User: The target is a response regulator from Shinella, possibly a single domain of it: MRKVLVVEDEVLIRLTLVDALHEAGFDVLDTGSAEHAIEIINAQTIHLLFTDIQLPGKLTGLDLAHRVFERFPDAGIIVASGRIQPMSTDLPPAAKFFSKPFGFDEIIACFKGMNRP
The starting binder is a nanobody: QVQLQESGGGLVQAGGSLRLSCAASGTTVSDVVMGWYRQAPGKEREFVATIRILGFTNYADSVKGRFTISRDNAKNTVYLQMNSLKPEDTAVYYCAVAENGEYISGGRYDYWGQGTQVTVSS

Predicted starting complex, target first:
Amino acid sequence: MRKVLVVEDEVLIRLTLVDALHEAGFDVLDTGSAEHAIEIINAQTIHLLFTDIQLPGKLTGLDLAHRVFERFPDAGIIVASGRIQPMSTDLPPAAKFFSKPFGFDEIIACFKGMNRP
Amino acid sequence: QVQLQESGGGLVQAGGSLRLSCAASGTTVSDVVMGWYRQAPGKEREFVATIRILGFTNYADSVKGRFTISRDNAKNTVYLQMNSLKPEDTAVYYCAVAENGEYISGGRYDYWGQGTQVTVSS
């Protein structure tokens, strides 16, 4: 069962996405900050990351995405933002970008297409 | 209160090297996104390089492989090592800070230095 880390500081968006991913058959971890997400990935393996760019604290979802890629090069990565579209060179290789608002079905479909055995 | 002072510019022959420095005060260089931009006469300011809080770097295609951004946290200073310089690299070089780490390469920076001139003769 593939493990998804969901990083989103807006609680309603985060918990709704977590519920949708659970229903789609993923094992899901979640947090509201990049700093806590880094503690999580230091303690366990993840296969998929969803992160918002805008997060509380010093680190953003872009920083987190690069750290996840560095630690788990085969992990699937989705980065989302409401106002900023990063250049492709701001993202780790093969990461996908979604502008807000997004459909949860789109996120789920994207993850199902990533790192297939 | 953030102040940036560039230094290390000058006149250099094509193929030569220069190292630019950006001394920062009012912020800690390891807590912010730092960048270098340049502006040639009659052209718009263009992105050169950035270094993010966790040390990830990005470069404009025109300088990739020739320029290296780095930082020295003990001196609170960011550097731009410029090798294999070309006349097209002639410009005023600016150091910049984004305190909000959500800014991206080529995005908006909060504070700018006054610039240092680099002139590359053929």
């Amino acid at each position: 069962m593939r493990k998804v880390l969901v990083v989103e500081d807006e609680v309603l968006i985060r918990l709704t996405l977590v519920d949708a991913l659970h229903e789609a058959g993923f094992d899901v971890l979640d947090t509201g900050s990049a700093e806590h997400a880094i503690e999580i990935i230091n303690a366990q393996t993840i296969h998929l990351l969803f992160t918002d760019i805008q997060l509380p604290g010093k680190l953003t979802g872009l920083d987190l995405a690069h750290r996840v890629f560095e630690r788990f090069p085969d992990a699937g990565i989705i980065v989302a933002s409401g106002r900023i579209q990063p250049m492709s060179t701001d993202l780790p290789p093969a990461a996908k970008f979604f502008s807000k608002p997004f459909g949860f079905d789109e996120i789920i479909a994207c993850f199902k297409g990533m790192n297939r055995p | 209160q953030v102040q940036l002072q560039e230094s290390g510019g000058g006149l250099v022959q094509a193929g030569g090297s220069l190292r630019l420095s950006c001394a920062a005060s009012g912020t800690t260089v390891s807590d912010v996104v730092m960048g270098w931009y340049r502006q040639a006469p009659g052209k718009e300011r263009e992105f050169v390089a950035t270094i993010r809080i966790l040390g990830f770097t990005n470069y404009a295609d025109s300088v990739k492989g020739r320029f290296t951004i780095s930082r020295d946290n003990a001196k609170n200073t960011v550097y731009l090592q410029m090798n294999s310089l070309k006349p097209e690299d002639t410009a005023v070089y600016y150091c910049a800070v984004a305190e909000n780490g959500e800014y991206i390469s080529g995005g908006r920076y909060d504070y700018w230095g006054q610039g240092t001139q680099v002139t590359v003769s053929s």
Where does it sit?

Reply: All structures and binding outcomes here are computed predictions, not experimental measurements. Numbering runs sequentially along each chain, without an antibody scheme.

The nanobody covers a patch of helices and loops. In CDR1, D31 forms a salt bridge with target K58. In CDR2, R52 pairs with target D63, while I53, L54 and F56 lie against the target between K58 and E70, and N58 hydrogen-bonds to target T89. In CDR3, E102, I104 and S105 meet target Q54, I84, P86 and D90.

User: What does R52S do to the binder?

Reply: It is expected to hurt. Arginine hydrogen-bonds to target T60, rests against L62 and forms the salt bridge with D63. Serine is short and uncharged, so it probably cannot replace those contacts, and the mutant has no reliable placement on the target. The starting design stays.

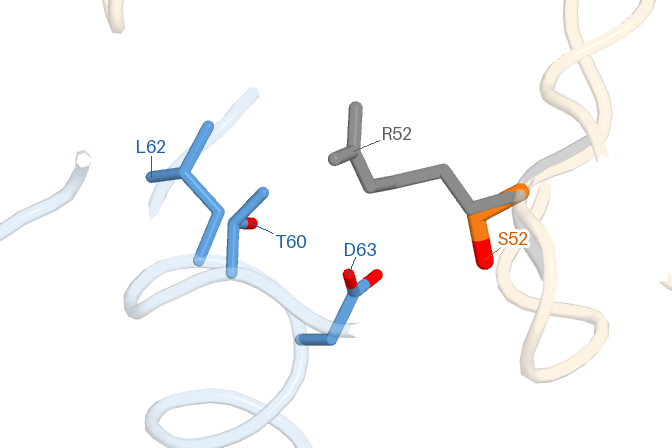
R52S, overlaid on the earlier design's pose, with the old side chain in gray, the new one in orange and target T60, L62 and D63 in blue. Each close-up shows one of several predicted models, with close polar atoms joined by dashes; the text follows the consensus of the predictions, so the two can differ.

User: What about E102L?

Reply: Predicted affinity increases. Glutamate lies against target Q54 and I84 and hydrogen-bonds to Q54. Leucine gives up that bond but keeps both neighbors, suggesting that a nonpolar side chain suits the surface beside I84 better than a charge. Although binder D31 loses its packing against target K58, this becomes the best design so far.

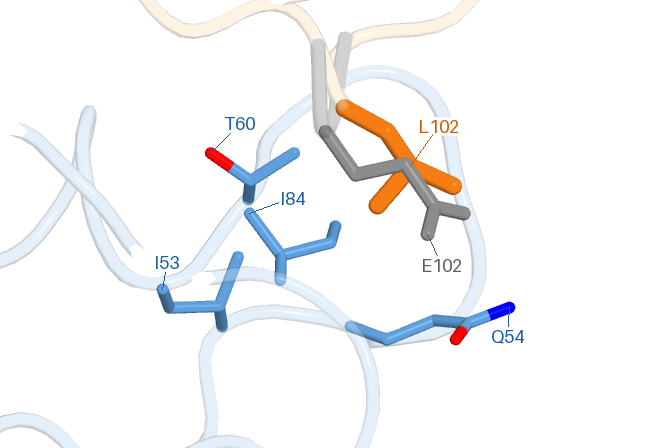
E102L with target I53, Q54, T60 and I84.

User: And F56Y+N58L on top of that?

Reply: This mutant is a poorer predicted binder and is dropped. F56 touches target H66, and N58 hydrogen-bonds to both the backbone and side chain of target T89. Leucine's side chain cannot make those bonds, while tyrosine adds a hydroxyl to accommodate. The new pose is uncertain, and either substitution could be responsible.

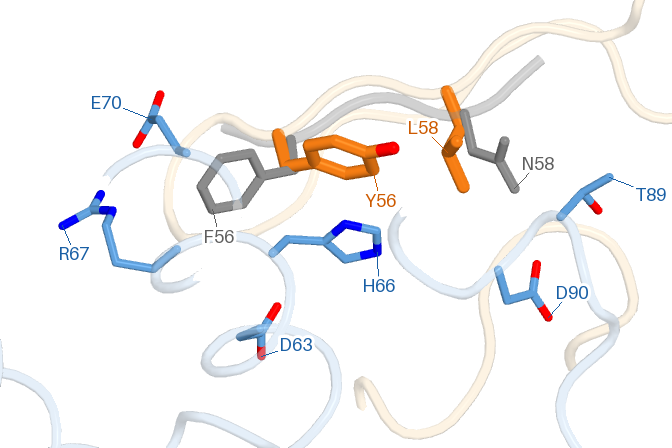
F56Y+N58L with target D63, H66, R67, E70, T89 and D90.

User: How does R108E fare?

Reply: It is predicted to be roughly neutral. Neither arginine nor glutamate at this CDR3 position keeps a consistent contact with the target, which may be why reversing the charge matters so little. The best design so far retains R108.

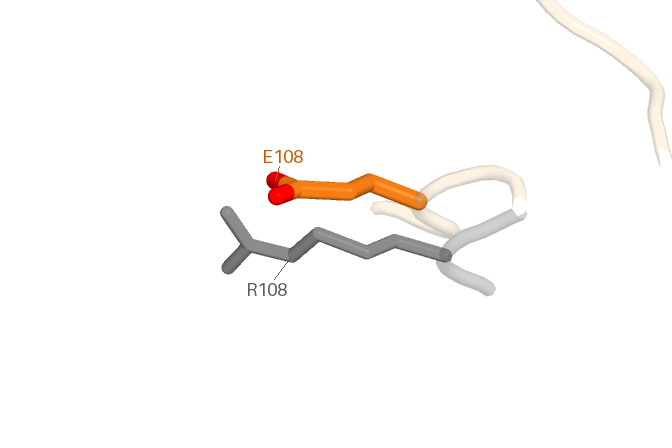
R108E, with no target residue near enough to draw.

User: What happens with G101I?

Reply: Predicted affinity decreases, so glycine stays. G101 in CDR3 only grazes target K58 and T60, and with isoleucine the binder cannot be placed with confidence. A branched side chain may crowd this spot, or the loop may need a backbone shape that glycine adopts more easily.

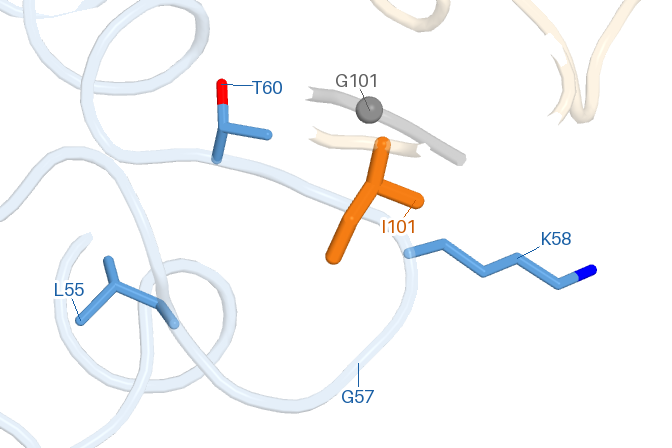
G101I beside target L55, G57, K58 and T60.

User: And R52K?

Reply: The mutant is expected to be a much weaker binder and is set aside. Arginine's contacts with target T60, L62 and D63 give way to an uncertain pose. Lysine is also positive, so charge alone seems insufficient. Arginine's flat guanidinium group reaches farther and can donate hydrogen bonds to neighboring partners at once.

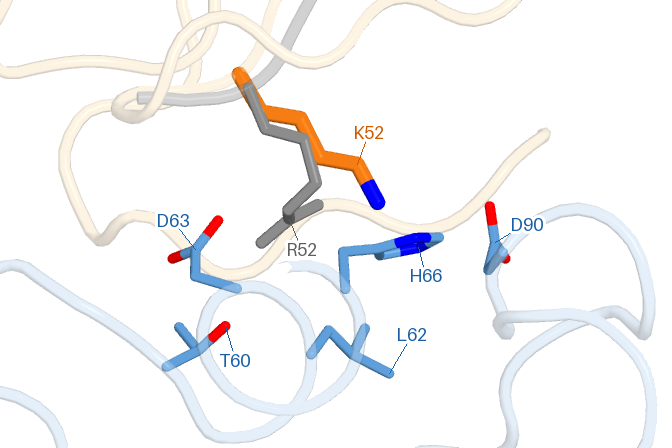
R52K with target T60, L62, D63, H66 and D90.

User: What does R52Q+Y103F do?

Reply: The pair is predicted to be strongly deleterious and is not kept. Glutamine can hydrogen-bond but cannot reproduce the salt bridge to target D63. Binder Y103 has no lasting target contact to lose, and the mutant has no dependable pose. Losing arginine is the likelier cause, though the phenylalanine's effect is not separated from it.

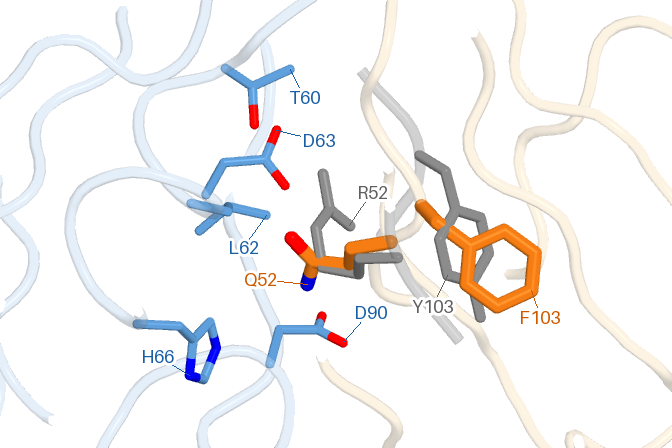
R52Q+Y103F with target T60, L62, D63, H66 and D90.

User: How about R52H?

Reply: Predicted affinity falls sharply. Histidine is shorter than arginine and mostly uncharged at neutral pH, so it probably cannot span target T60, L62 and D63 in the same way. No convincing placement emerges, and R52 stays.

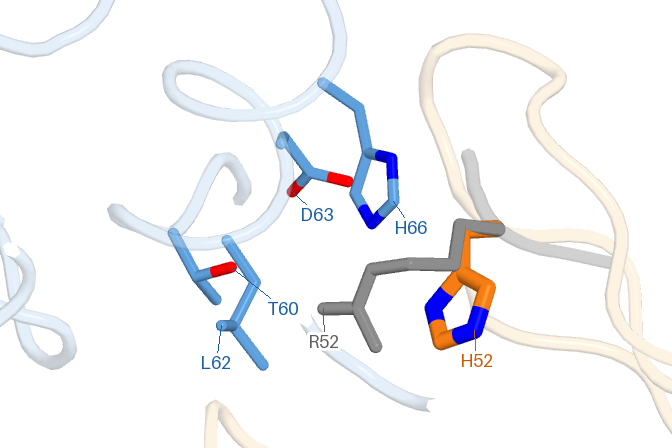
R52H near target T60, L62, D63 and H66.

User: What comes of N100K+Y103G?

Reply: Together they are expected to help. N100 has no stable target contact, whereas lysine hydrogen-bonds to the backbone of target L55 and G57. Its long side chain and amino group are well suited to reaching backbone carbonyls. Binder position 103 makes no consistent contact before or after, but glycine could change how CDR3 bends, so neither substitution gets sole credit. Both join E102L in the best design so far.

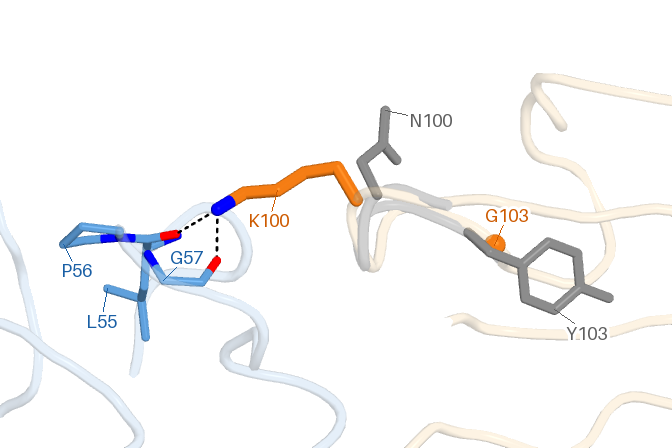
N100K+Y103G with target L55, P56 and G57.

User: And R52K+I104S?

Reply: This is a far poorer predicted binder, and it is discarded. It replaces both the arginine that engages target T60, L62 and D63 and the isoleucine resting on target I84 and D90, leaving the pose unresolved. The earlier R52K result suggests that lysine could account for this, so serine's share is unknown.

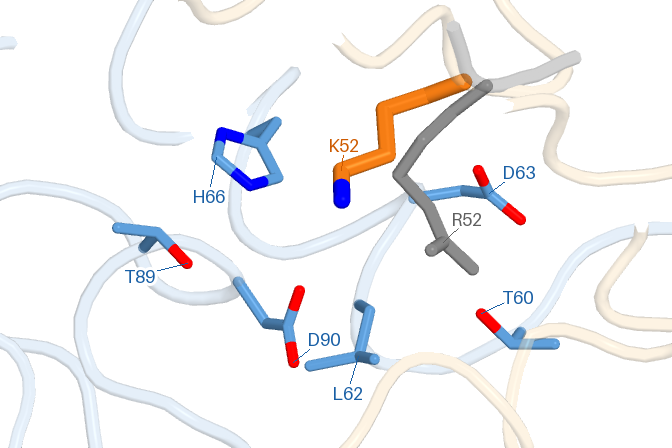
R52K with target T60, L62, D63, H66, T89 and D90.

User: What is the effect of F56I?

Reply: It is predicted to be deleterious. In the best design so far, the phenylalanine ring lies across H66, R67 and E70 of a target helix, while isoleucine reaches only H66. Binder L54 also loses its packing against target R67, as does binder N58 against target T89. The broad ring seems to help seat CDR2, and it is retained.

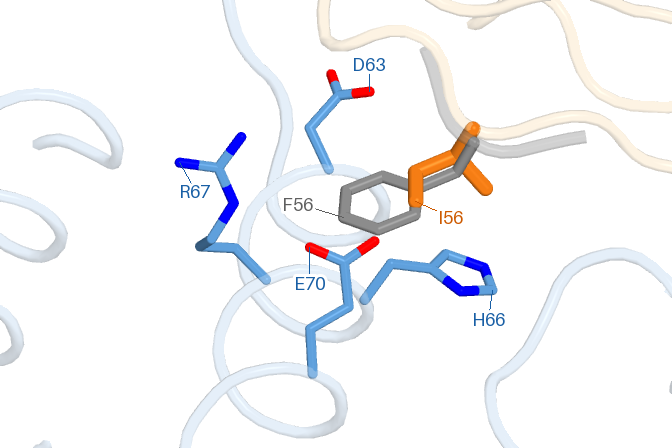
F56I beside target D63, H66, R67 and E70.

User: How does K100E+L102A compare?

Reply: It is expected to be a weaker binder, so K100 and L102 remain. Glutamate cannot donate lysine's hydrogen bonds to the backbone of target L55 and G57, and it finds no steady partner. Alanine still touches target I84 but no longer Q54. Either loss, or both, could explain the result.

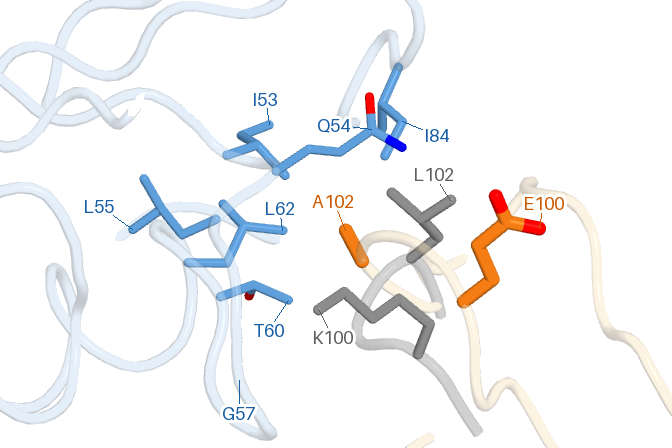
K100E+L102A with target I53, Q54, L55, G57, T60, L62 and I84.

User: What about N58V+I104K?

Reply: These are expected to hurt considerably, and neither is kept. Valine stays against target T89 but loses asparagine's hydrogen bond to its backbone. Lysine trades isoleucine's packing against target I84 and D90 for contact with M87 and a backbone hydrogen bond to D90. Binder K100 also gains contact with target T60. The new contacts apparently fail to offset the losses, though the blame cannot be divided.

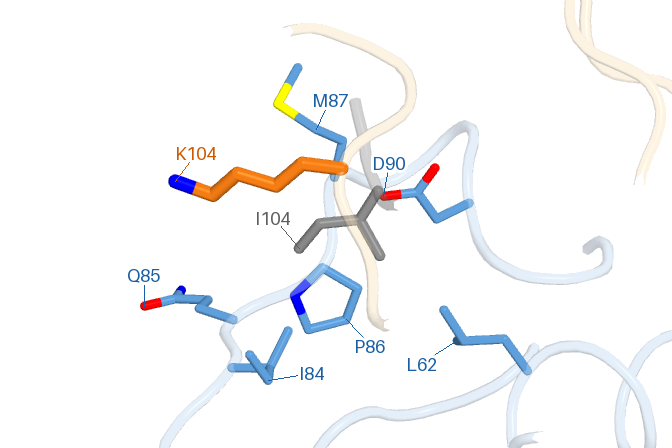
I104K with target L62, I84, Q85, P86, M87 and D90.

User: And L54I?

Reply: Predicted affinity goes down. Leucine nestles against target L59 and R67, whereas isoleucine touches D63 instead. The two are equal in size, but isoleucine branches closer to the backbone, so shape probably matters here as well as hydrophobicity. L54 stays.

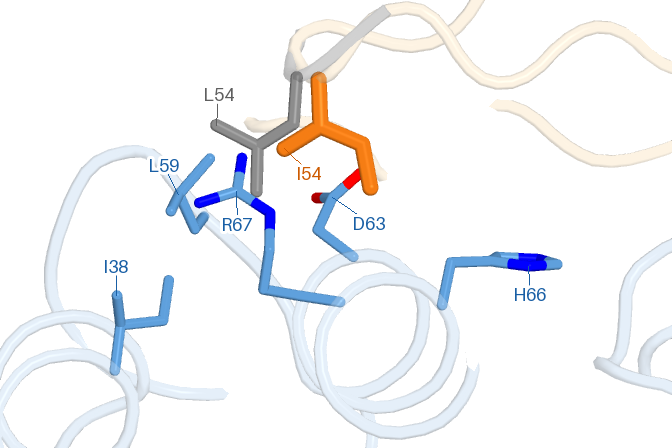
L54I among target I38, L59, D63, H66 and R67.

User: What does R108E do in the current design?

Reply: Here it gives a better predicted binder and is carried forward. Where arginine has no steady contact, glutamate forms a salt bridge with target R83 and lies against I84. Binder L102 also gains contact with target I53. The same substitution is predicted to be neutral without N100K+Y103G, so that pair may let CDR3 bring position 108 within reach of the target's positive charge.

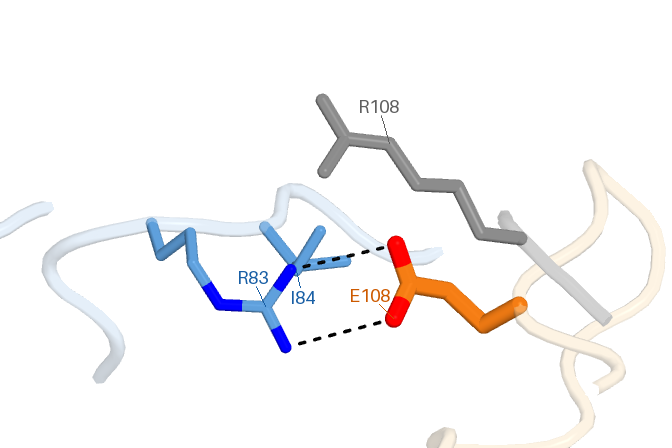
R108E with target R83 and I84.

User: How does D31W+R52H fare?

Reply: It is predicted to be highly deleterious and is rejected. It removes the charges behind the salt bridges from binder D31 to target K58 and from binder R52 to target D63, and the pose becomes unreliable. R52H alone is already expected to hurt badly in an earlier design, so this says little about tryptophan.

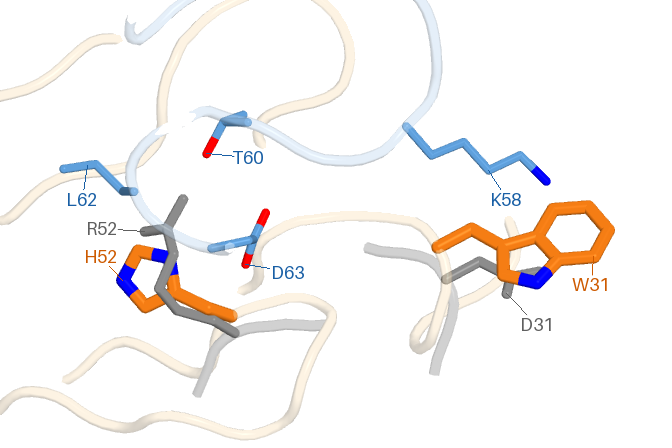
D31W+R52H with target K58, T60, L62 and D63.

User: And D31K+S105K?

Reply: Predicted affinity drops steeply, leaving the best design so far unchanged. K31 loses aspartate's salt bridge and only brushes target K58, plausibly because like charges repel. K105 keeps the backbone hydrogen bond to target D90, lies along M87, T89 and D90, and hydrogen-bonds to T89, but serine's side-chain bond to D90 is gone. Binder N58 also loses its packing against target T89 and its bond to D90. Either substitution may contribute.

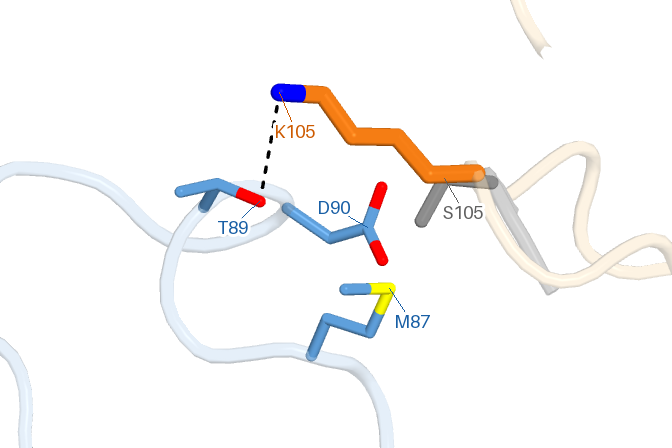
S105K beside target M87, T89 and D90.

User: Which design is best overall?

Reply: The predictions favor E102L+N100K+Y103G+R108E: QVQLQESGGGLVQAGGSLRLSCAASGTTVSDVVMGWYRQAPGKEREFVATIRILGFTNYADSVKGRFTISRDNAKNTVYLQMNSLKPEDTAVYYCAVAEKGLGISGGEYDYWGQGTQVTVSS

It is expected to be a much stronger binder than the starting design, although confidence in its modelled interface is moderate. All the retained substitutions lie in CDR3.

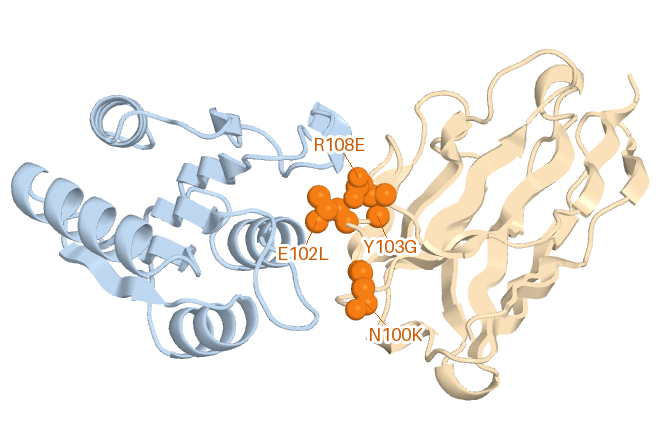
The final complex, with the target in pale blue, the binder in pale orange and the side chains changed by E102L+N100K+Y103G+R108E as orange spheres.

User: What does this target want from a binder?

Reply: In CDR2, the predictions favor arginine at 52, set against target L62 and D63. Around it they favor nonpolar side chains of particular shapes: leucine at 54 by target L59 and R67, and phenylalanine at 56 across target H66, R67 and E70. In CDR3, they favor glycine at 101, leucine at 102 against target I53 and I84, and glutamate at 108 facing target R83, provided K100 and G103 are present. That pair is favored jointly, though lysine's hydrogen bonds do not persist in the final model.

The best design also keeps D31 opposite target K58, I104 against target D90, and the small hydrogen-bonding N58 and S105 by target T89 and D90. Support for these is less direct, because they change only in combined mutants.

The predictions argue against replacing R52, even with lysine, and against isoleucine at binder positions 54, 56 or 101. More tentatively, they disfavor a positive charge facing target K58 and nonpolar replacements for binder N58.